The target is a DUF1826 domain-containing protein.

Target sequence: MPSSALNLNAPRSRTTPRHAEGEEISILPRIFEEEVNIAIMRRRLSPGVEAGVTAQLQAERALSFAWLGPAGDALRAELSQHLHAPDACSELIEDIVTLADAMAYLFDTDTVGLRLRRMDGAMCPRFHCDNLPVRLVTTYHGPGSEWLPERAVNRHGLGAPTPEKPEIVTDPGAVQRLEVGDLALLKGSGWIGNEAHGLVHRSPSVPAGQQRLLLTLDPA

Starting minibinder: MRRRFFRRPPHWFLLTTKDGSKVLVNIFFLDDDDNVIYVDTPDLTPEELEKFLELFPDAEIEGFSDDGLLLRLTPESRERLKERLLRQ

A model of the two together, with the target as the first chain:
């Protein structure tokens, strides 16, 4: 047996999952790299986007919007009908439509699932990984999603809580938090080759008297 | 194509609840006859989950986890879901 054939047939060396982070939009396609399970494009929201966000925060009734369909004019129209104070929201609506279109393009789908929700206070859930292949998250206001680098995760703790399960977080100082405006693609266990390395994350607590406005997008 | 990186295709549903609101859910059909579903629940608020379950009052809960709920559907509920998937 040739030695090079043995090397080619050896199990691939384990690669600890990594994050990709930067300010360039080219960071997002790095989610397709085998070892990347979260890709973060840092950004700041424009004042026009913030104006639409403020309108949602000021409304008495918390926005809860869901969509399953194409990105584009139909989504734009539906957002205009459901957002509070839609005349103040043109840039927010365009941001959402742009992100939905980017997801449709990046994952080659005609259909996206979309949720835009305001939360008025919330307890954080347990850390988990998604069964989905991938999700985009962005927080328009309030605390961002929390995530764990692989070195800080005991995966034996994931799943339904039982008395015998260990703590999930092995290094509390390593907990990461996304910031307002950040675009993050989170790779789940439904991604081929990532079954054991789904990104471990959770929604943050939202303290009493505070608000969060969260967008999630899924390729459907 | 990039979608071939996905182990299972997502089955997304936008369901109208009894009070007229909309709930977006991701559902996996687990058995050969599509009677058992796994519902991703971390995406749902407690209110949304309650409203979702009201659409399936005869479904049996077979298990919970942090990331999902295992339901056994009646044949009638299964057919409603499958018909809705075909229209989407």
């Amino acid at each position: 047996m040739p030695s090079s054939a043995l090397n080619l047939n050896a199990p691939r060396s384990r690669t600890t999952p990594r994050h990709a982070e930067g300010e360039e939009i080219s960071i997002l396609p790095r989610i397709f790299e085998e070892e990347v399970n979260i890709a973060i494009m840092r950004r700041r929201l424009s004042p026009g986007v913030e104006a639409g966000v403020t309108a949602q925060l000021q409304a008495e009734r918390a926005l809860s919007f869901a969509w399953l369909g194409p990105a584009g004019d139909a989504l734009r129209a539906e957002l205009s009908q459901h957002l509070h104070a839609p005349d103040a929201c043109s840039e927010l609506i365009e941001d959402i439509v742009t992100l939905a279109d980017a997801m449709a393009y990046l994952f080659d789908t005609d259909t996206v699932g979309l949720r835009l929700r305001r939360m008025d206070g919330a307890m954080c859930p347990r850390f988990h990984c998604d069964n989905l292949p991938v999700r985009l998250v962005t927080t328009y206001h309030g605390p961002g999603s929390e995530w764990l680098p692989e070195r800080a995760v005991n995966r034996h703790g994931l799943g339904a809580p039982t008395p015998e399960k260990p703590e999930i977080v092995t290094d509390p100082g390593a907990v990461q938090r996304l910031e307002v405006g950040d675009l993050a693609l989170l790779k789940g266990s439904g991604w081929i080759g990532n079954e054991a390395h789904g990104l471990v994350h959770r929604s943050p607590s939202v303290p009493a008297g505070q608000q969060r406005l969260l967008l999630t997008l899924d390729p459907a | 194509m990039r979608r071939r990186f996905f182990r299972r295709p997502p089955h997304w549903f936008l369901l109208t609840t009894k009070d007229g609101s909309k709930v977006l859910v991701n559902i996996f059909f687990l058995d050969d006859d599509d009677n058992v579903i796994y519902v991703d629940t971390p995406d749902l608020t407690p209110e949304e989950l309650e409203k979702f379950l009201e659409l399936f009052p005869d479904a049996e809960i077979e298990g919970f986890s942090d990331d999902g709920l295992l339901l056994r559907l009646t044949p009638e509920s299964r057919e409603r879901l499958k018909e809705r998937l075909l229209r989407q």

All structures and effects on binding described here are a model's predictions, and none has been measured.

## Variant 1: F6L + D66S

Binder Phe6 lies against target Phe107, Pro133, Val134, Trp191 and Pro219, while binder Asp66 forms a salt bridge with target Arg126 and touches Gly159. What happens when both side chains shrink?

The change is predicted to be harmless, and the starting design remains the running best. Leu6 and Ser66 only graze the target, so the original contacts of these two loop residues seem dispensable.

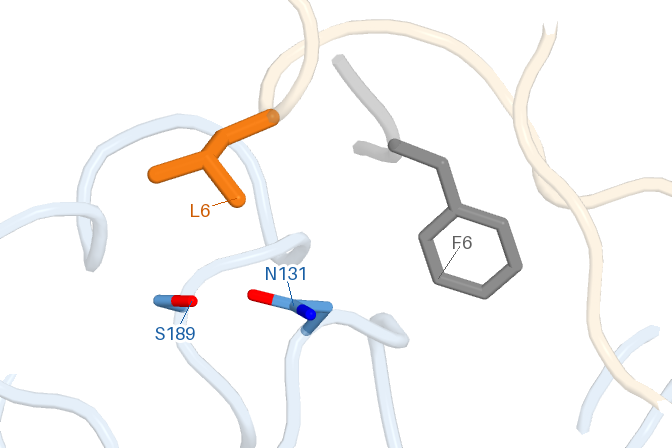
F6L near target Asn131 and Ser189, with the old binder laid onto the new pose (old side chain gray, new one orange, target residues blue). These views use one predicted model apiece and draw its polar contacts as dashes; the text goes by what most predictions agree on, which may be fewer bonds.

## Variant 2: R7E + E48Y

Binder Arg7 pairs with target Glu195 and makes a backbone hydrogen bond to Gly190. Binder Glu48 pairs with target Arg117. How does the design respond to reversing one charge and removing the other?

The modelled interface deteriorates. Glu7 hardly reaches the target and Tyr48 finds no stable partner. Either lost salt bridge could contribute, as could repulsion between Glu7 and target Glu195.

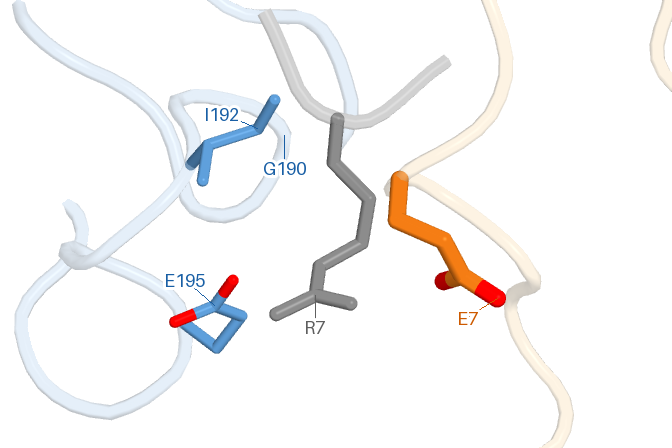
R7E with target Gly190, Ile192 and Glu195.

## Variant 3: R2M + L24Q

Binder Arg2 touches target Phe32 and Leu106. Leu24, on the binder's second strand, rests on target Leu68, Gly113, Leu114 and Arg115, with a backbone hydrogen bond to the last. What do methionine and glutamine do here?

They are computed to be strongly unfavorable. Met2 just brushes target Phe107, and Gln24 keeps only a contact with Arg115. A polar amide probably suits this largely nonpolar patch poorly, though the two substitutions cannot be separated.

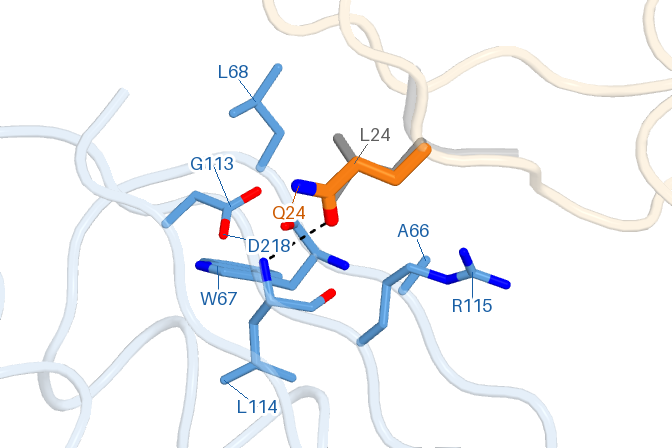
L24Q with target Leu68, Gly113, Leu114 and Arg115.

## Variant 4: R3E + R7N

Binder Arg3 hydrogen-bonds to target Thr109 and the backbone of Ala220, and binder Arg7 engages target Gly190 and Glu195. What follows from replacing both arginines?

The substitutions are predicted to be harmless but bring no gain, so neither is kept. Glu3 loses the old bonds, while Asn7 preserves the backbone link and hydrogen-bonds to target Glu195. A positive charge appears unnecessary at either position.

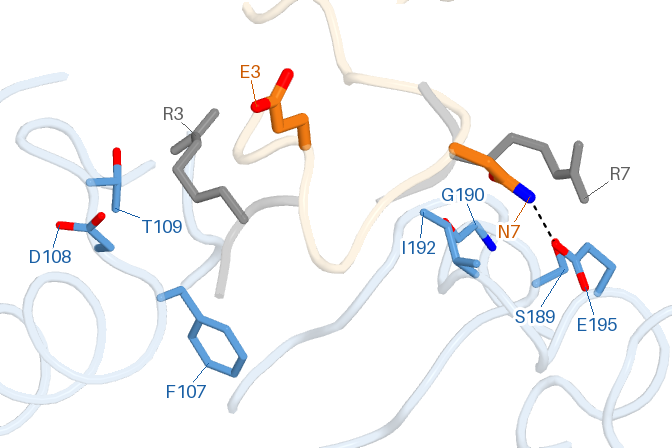
R3E + R7N with target Thr109, Gly190, Ile192 and Glu195.

## Variant 5: R2W + L24Y

Binder Arg2 sits by target Phe32 and Leu106, and binder Leu24 covers the patch around target Leu68 and Gly113. How do aromatic rings fare in their place?

This pair is predicted to be harmful. Trp2 reaches target Phe107, Pro133 and Pro219, while binder Phe6 loses several contacts in that area. Tyr24 gains a hydrogen bond to target Asp218 but leaves Leu68 and Leu114. The new contacts may not make up for the packing they displace.

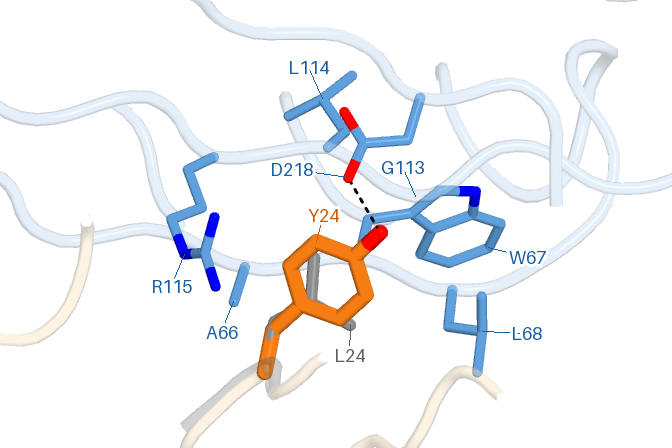
L24Y with target Leu68, Gly113, Arg115 and Asp218.

## Variant 6: F6Y + D66H

Binder Phe6 occupies the hydrophobic surface around target Pro133 and Trp191, and binder Asp66 pairs with target Arg126. What is the effect of a hydroxyl on one and an imidazole at the other?

The modelled interface is about as good as before, and the running best stays. Tyr6 touches target Pro133 and bonds to the backbone of Pro219, while His66 lies against target Arg126 and bonds to the backbone of Gly159. Both positions again look tolerant.

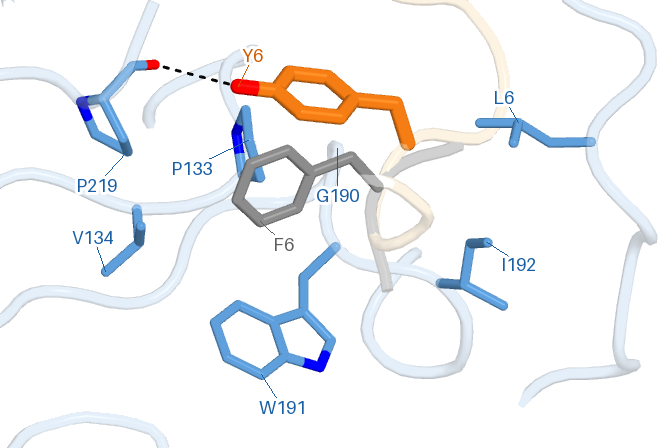
F6Y with target Pro133, Val134, Trp191 and Pro219.

## Variant 7: R3M + Y38K

Binder Arg3 bonds to target Thr109 and Ala220, whereas Tyr38, on the binder's third strand, scarcely meets target Asn131. Does it matter if one loses a positive charge and the other gains it?

The exchange is predicted to be harmless, with no advantage to carry forward. Met3 settles on target Phe107, and Lys38 remains peripheral. The hydrogen bonds of Arg3 evidently count for little.

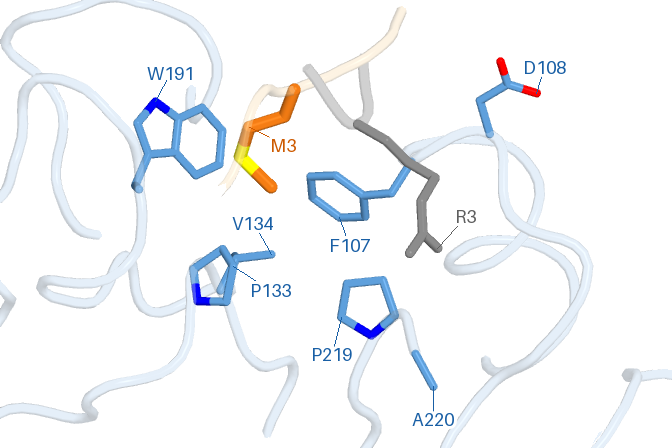
R3M with target Phe107, Asp108 and Ala220.

## Variant 8: M1F + L24F

Binder Met1 touches target Asp108, and binder Leu24 fits against target Leu68 and Gly113 through Arg115. What does phenylalanine do at both positions?

The result is computed to be highly unfavorable. The model cannot place the binder reliably, so there are no new contacts to interpret. Position 24 may need leucine's shape as well as its hydrophobicity, although Phe1 could share the blame.

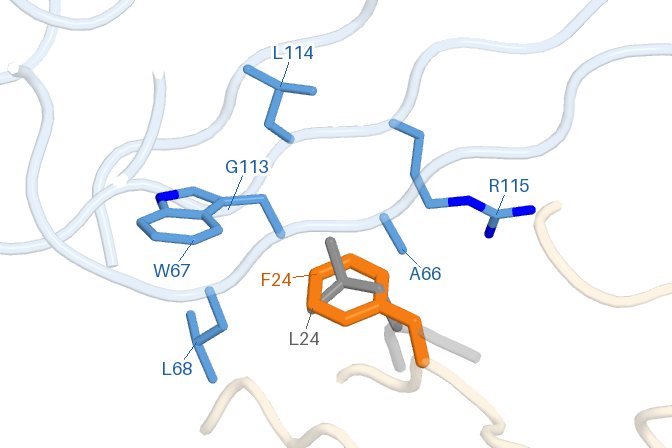
L24F with target Leu68, Gly113, Leu114 and Arg115.

## Variant 9: F13H + L24M

Binder Phe13 only skims target Leu68, which binder Leu24 contacts along with Gly113 through Arg115. How do histidine and a flexible methionine compare?

The modelled interface deteriorates sharply. His13 stays marginal and Met24 retains most of leucine's contacts, but binder Asp43 loses its salt bridge to target Arg115. Such modest changes do not fully explain the drop. Leucine's branching may matter, or His13 may unsettle the binder's first strand.

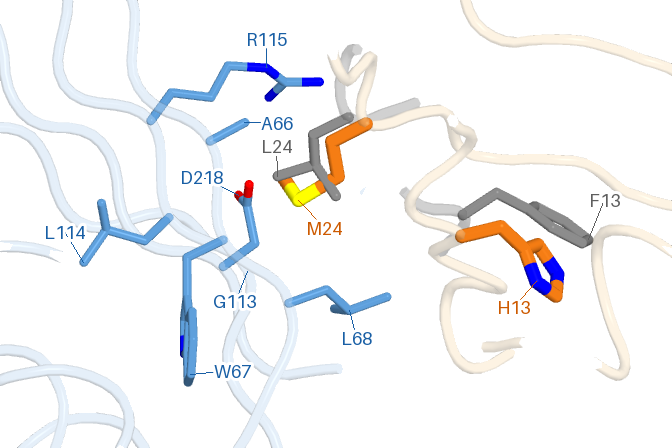
F13H + L24M with target Leu68, Gly113 and Arg115.

## Variant 10: P10A + L14D

Binder Pro10 rests on target Ala220, and binder Leu14 lies across the target strand formed by Ala66, Trp67 and Leu68. What comes of alanine and aspartate here?

They are predicted to be very harmful, leaving no trustworthy pose. Burying a carboxylate against a nonpolar strand would be costly, and losing proline might also loosen the binder's loop.

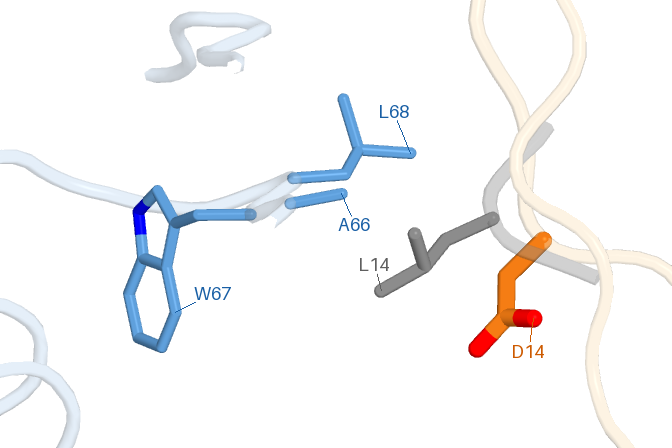
L14D with target Ala66, Trp67 and Leu68.

## Variant 11: L44Y + E48K

Binder Leu44 is at the fringe of target Arg115 and Arg117, and binder Glu48 forms a salt bridge with Arg117. How does this region take a ring and a reversed charge?

The combination is computed to be unfavorable. Tyr44 makes no lasting contact, and Lys48 merely grazes target Ser64. Although binder Asp43 picks up a bridge to target Arg117, this arginine-rich surface seems to prefer an acid at position 48, consistent with variant 2.

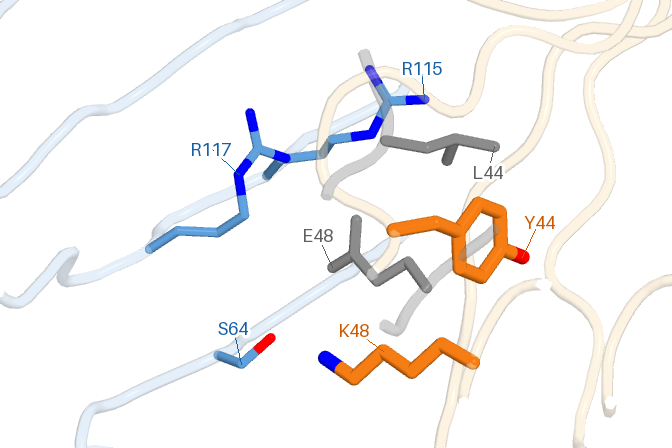
L44Y + E48K with target Ser64, Arg115 and Arg117.

## Variant 12: F5Y + P42L

Binder Phe5 touches target Phe32 and Trp191 and makes a backbone hydrogen bond with Ile192. Binder Pro42 sits against target His128. What do tyrosine and leucine change?

The modelled interface improves, and this variant becomes the running best. Tyr5 and Leu42 keep their predecessors' partners, so the contacts do not explain the gain. Leucine might fit target His128 better or relax the loop, but neither substitution can be credited alone.

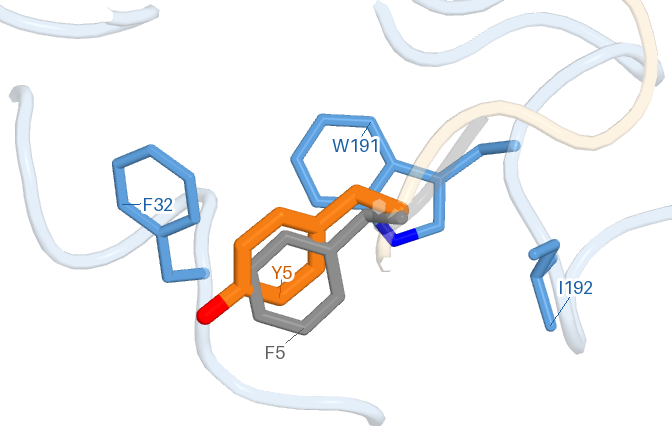
F5Y with target Phe32, Trp191 and Ile192.

## Variant 13: R2K + D43A

In the running best, binder Arg2 only brushes target Phe107 and Asp108. Binder Asp43 bridges target Arg115 and Arg135, and its backbone bonds to Arg117. What results from lysine and alanine?

The effect is predicted to be severely harmful, and no dependable pose emerges. Losing a carboxylate that serves two arginines is the likelier cause, given how little Arg2 touches.

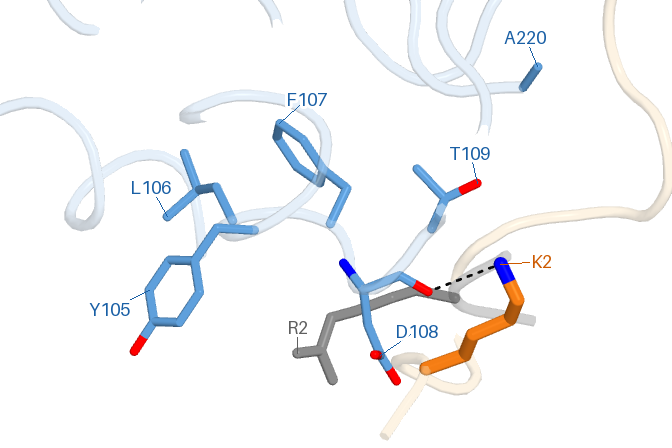
R2K with target Phe107, Asp108 and neighboring residues.

## Variant 14: F6L + R7N

Binder Phe6 still lies on the surface around target Pro133 and Trp191, and binder Arg7 contacts target Gly190 and Glu195. Each substitution has appeared with another partner, so how do they behave together?

Together they are computed to be favorable, making this the running best. The pose shifts: Leu6 hardly touches target Asn131, Asn7 has no steady partner, and binder Tyr5 leaves target Phe32, Trp191 and Ile192. Releasing the N-terminal tail may let the binder's core seat better, though the lost contacts alone do not account for the gain.

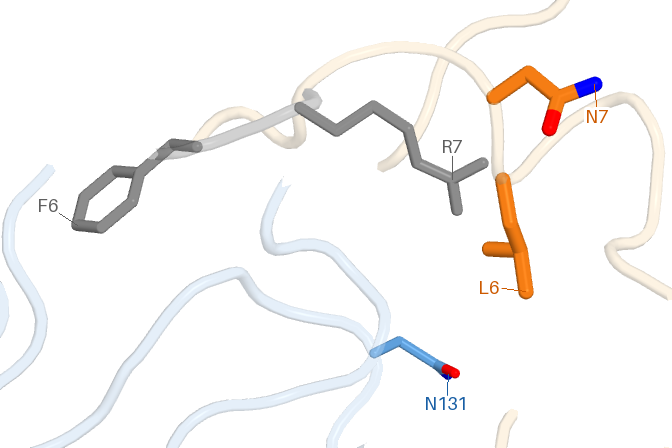
F6L + R7N near target Asn131, with the old binder laid onto the new pose.

## Variant 15: L6M + L14H

Binder Leu6 is now barely in reach of target Asn131, while binder Leu14 still covers target Ala66, Trp67 and Leu68. What happens with methionine and histidine?

The modelled interface deteriorates greatly. The pose moves again, and the tail regains contacts, including Met6 on target Pro133, but His14 only skims target Leu68. Contacts in the tail apparently cannot replace hydrophobic packing on this strand.

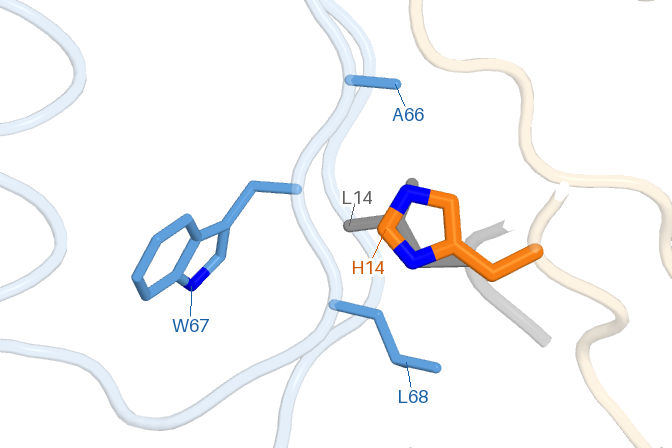
L14H with target Ala66, Trp67 and Leu68.

## Variant 16: P10T + L14Y

Binder Pro10 now leans on target Pro133, and binder Leu14 spans target Ala66 through Leu68. How do threonine and tyrosine perform?

They are computed to be strongly unfavorable, and the binder's placement becomes uncertain. Tyrosine may be too bulky or polar for a site that seems to favor leucine, though the loss of proline again clouds the inference.

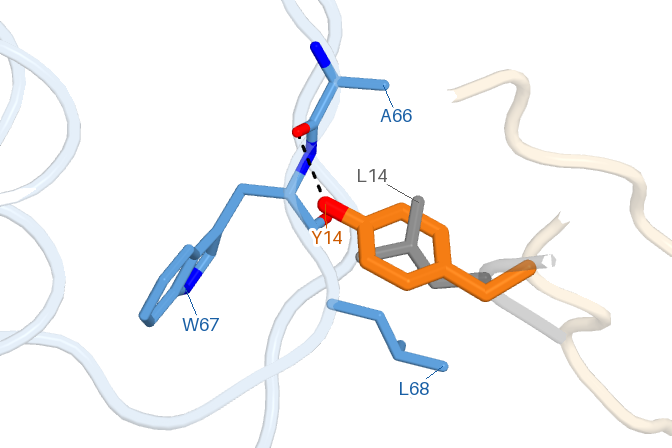
L14Y with target Ala66, Trp67 and Leu68.

## Variant 17: D43E + D66S

Binder Asp43 bridges target Arg115 and Arg135, and binder Asp66 touches target Gly159 and Ala160. What if the first acid is lengthened and the second removed?

This is predicted to be very harmful, with no reliable pose. D66S was tolerated in variant 1, albeit in a different background, so suspicion falls on Glu43. Its extra methylene may put the charge out of register with the target's arginines.

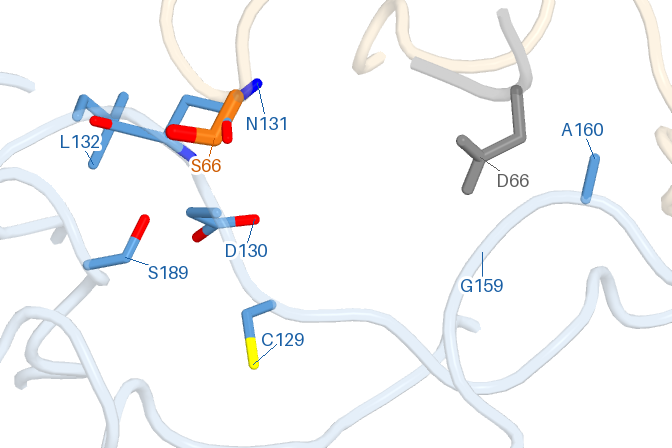
D66S with target Asn131, Gly159 and Ala160, the variant laid onto the earlier design's pose.

## Variant 18: R2K + Q88L

Binder Arg2 and Gln88, near opposite ends of the chain, only graze target Asn131 and Leu68, respectively. What is the effect of lysine and leucine?

The pair is computed to be unfavorable. Lys2 has no steady contact, while Leu88 gains one with target Leu68. The contacts offer no clear reason for the decline.

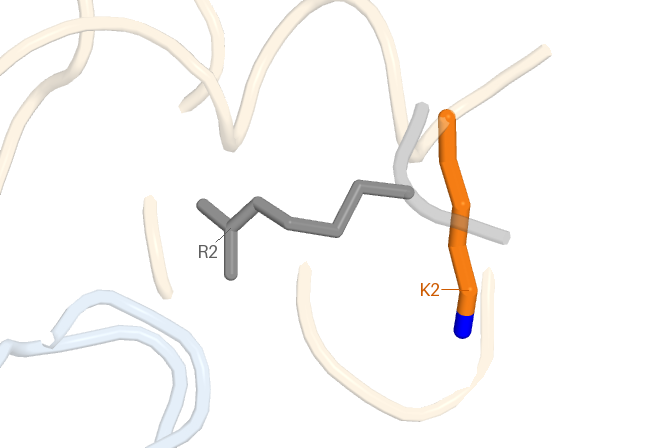
R2K with the old binder laid onto the new pose and no target residue close enough to be drawn.

## What the predictions favor

The best design overall is variant 14, which carries F5Y + F6L + R7N + P42L. Its interface is modelled with confidence and predicted to be far better than that of the starting design.

Final sequence: MRRRYLNRPPHWFLLTTKDGSKVLVNIFFLDDDDNVIYVDTLDLTPEELEKFLELFPDAEIEGFSDDGLLLRLTPESRERLKERLLRQ

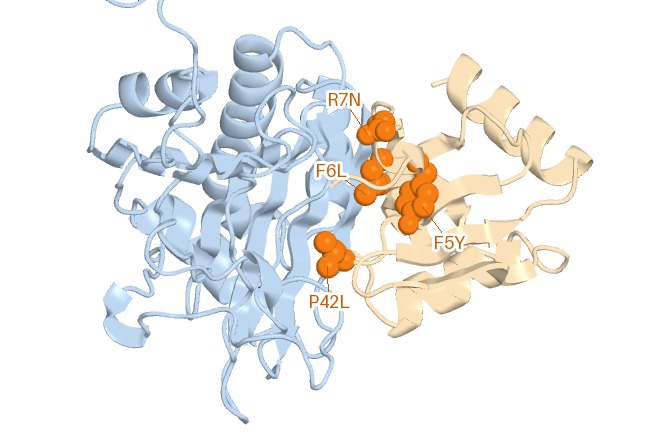
The final complex, with the target pale blue, the binder pale orange and the side chains that differ from the start as orange spheres.

The predictions favor a hydrophobic strand surface on the binder. Leu14 covers target Ala66 through Leu68, and Leu24 meets target Leu68, Gly113 and Arg115. Binder Trp12, never varied, lies against target Leu68, Leu132 and Ala220 and hydrogen-bonds to Asp218. Every variant replacing either leucine loses ground, whether with a polar, aromatic or flexible side chain, although each also carries a second substitution.

Beside this surface, the target's arginines call for acids on the binder: a short aspartate at 43 for target Arg115 and Arg135, and a glutamate at 48 for target Arg117. Around the edges, binder Pro10 meets target Pro133, Leu42 meets target His128, and Phe28 and Asp67 meet target Asn131.

Binder positions 3, 6, 7 and 66 accept several side chains, and extra contacts from the tail bring no dependable predicted benefit. Arg2 merits caution, since every variant replacing it fares worse, though it is never changed alone. Above all, the predictions favor keeping both strand leucines and avoiding any loss of charge at 43 or 48, or extra length at 43.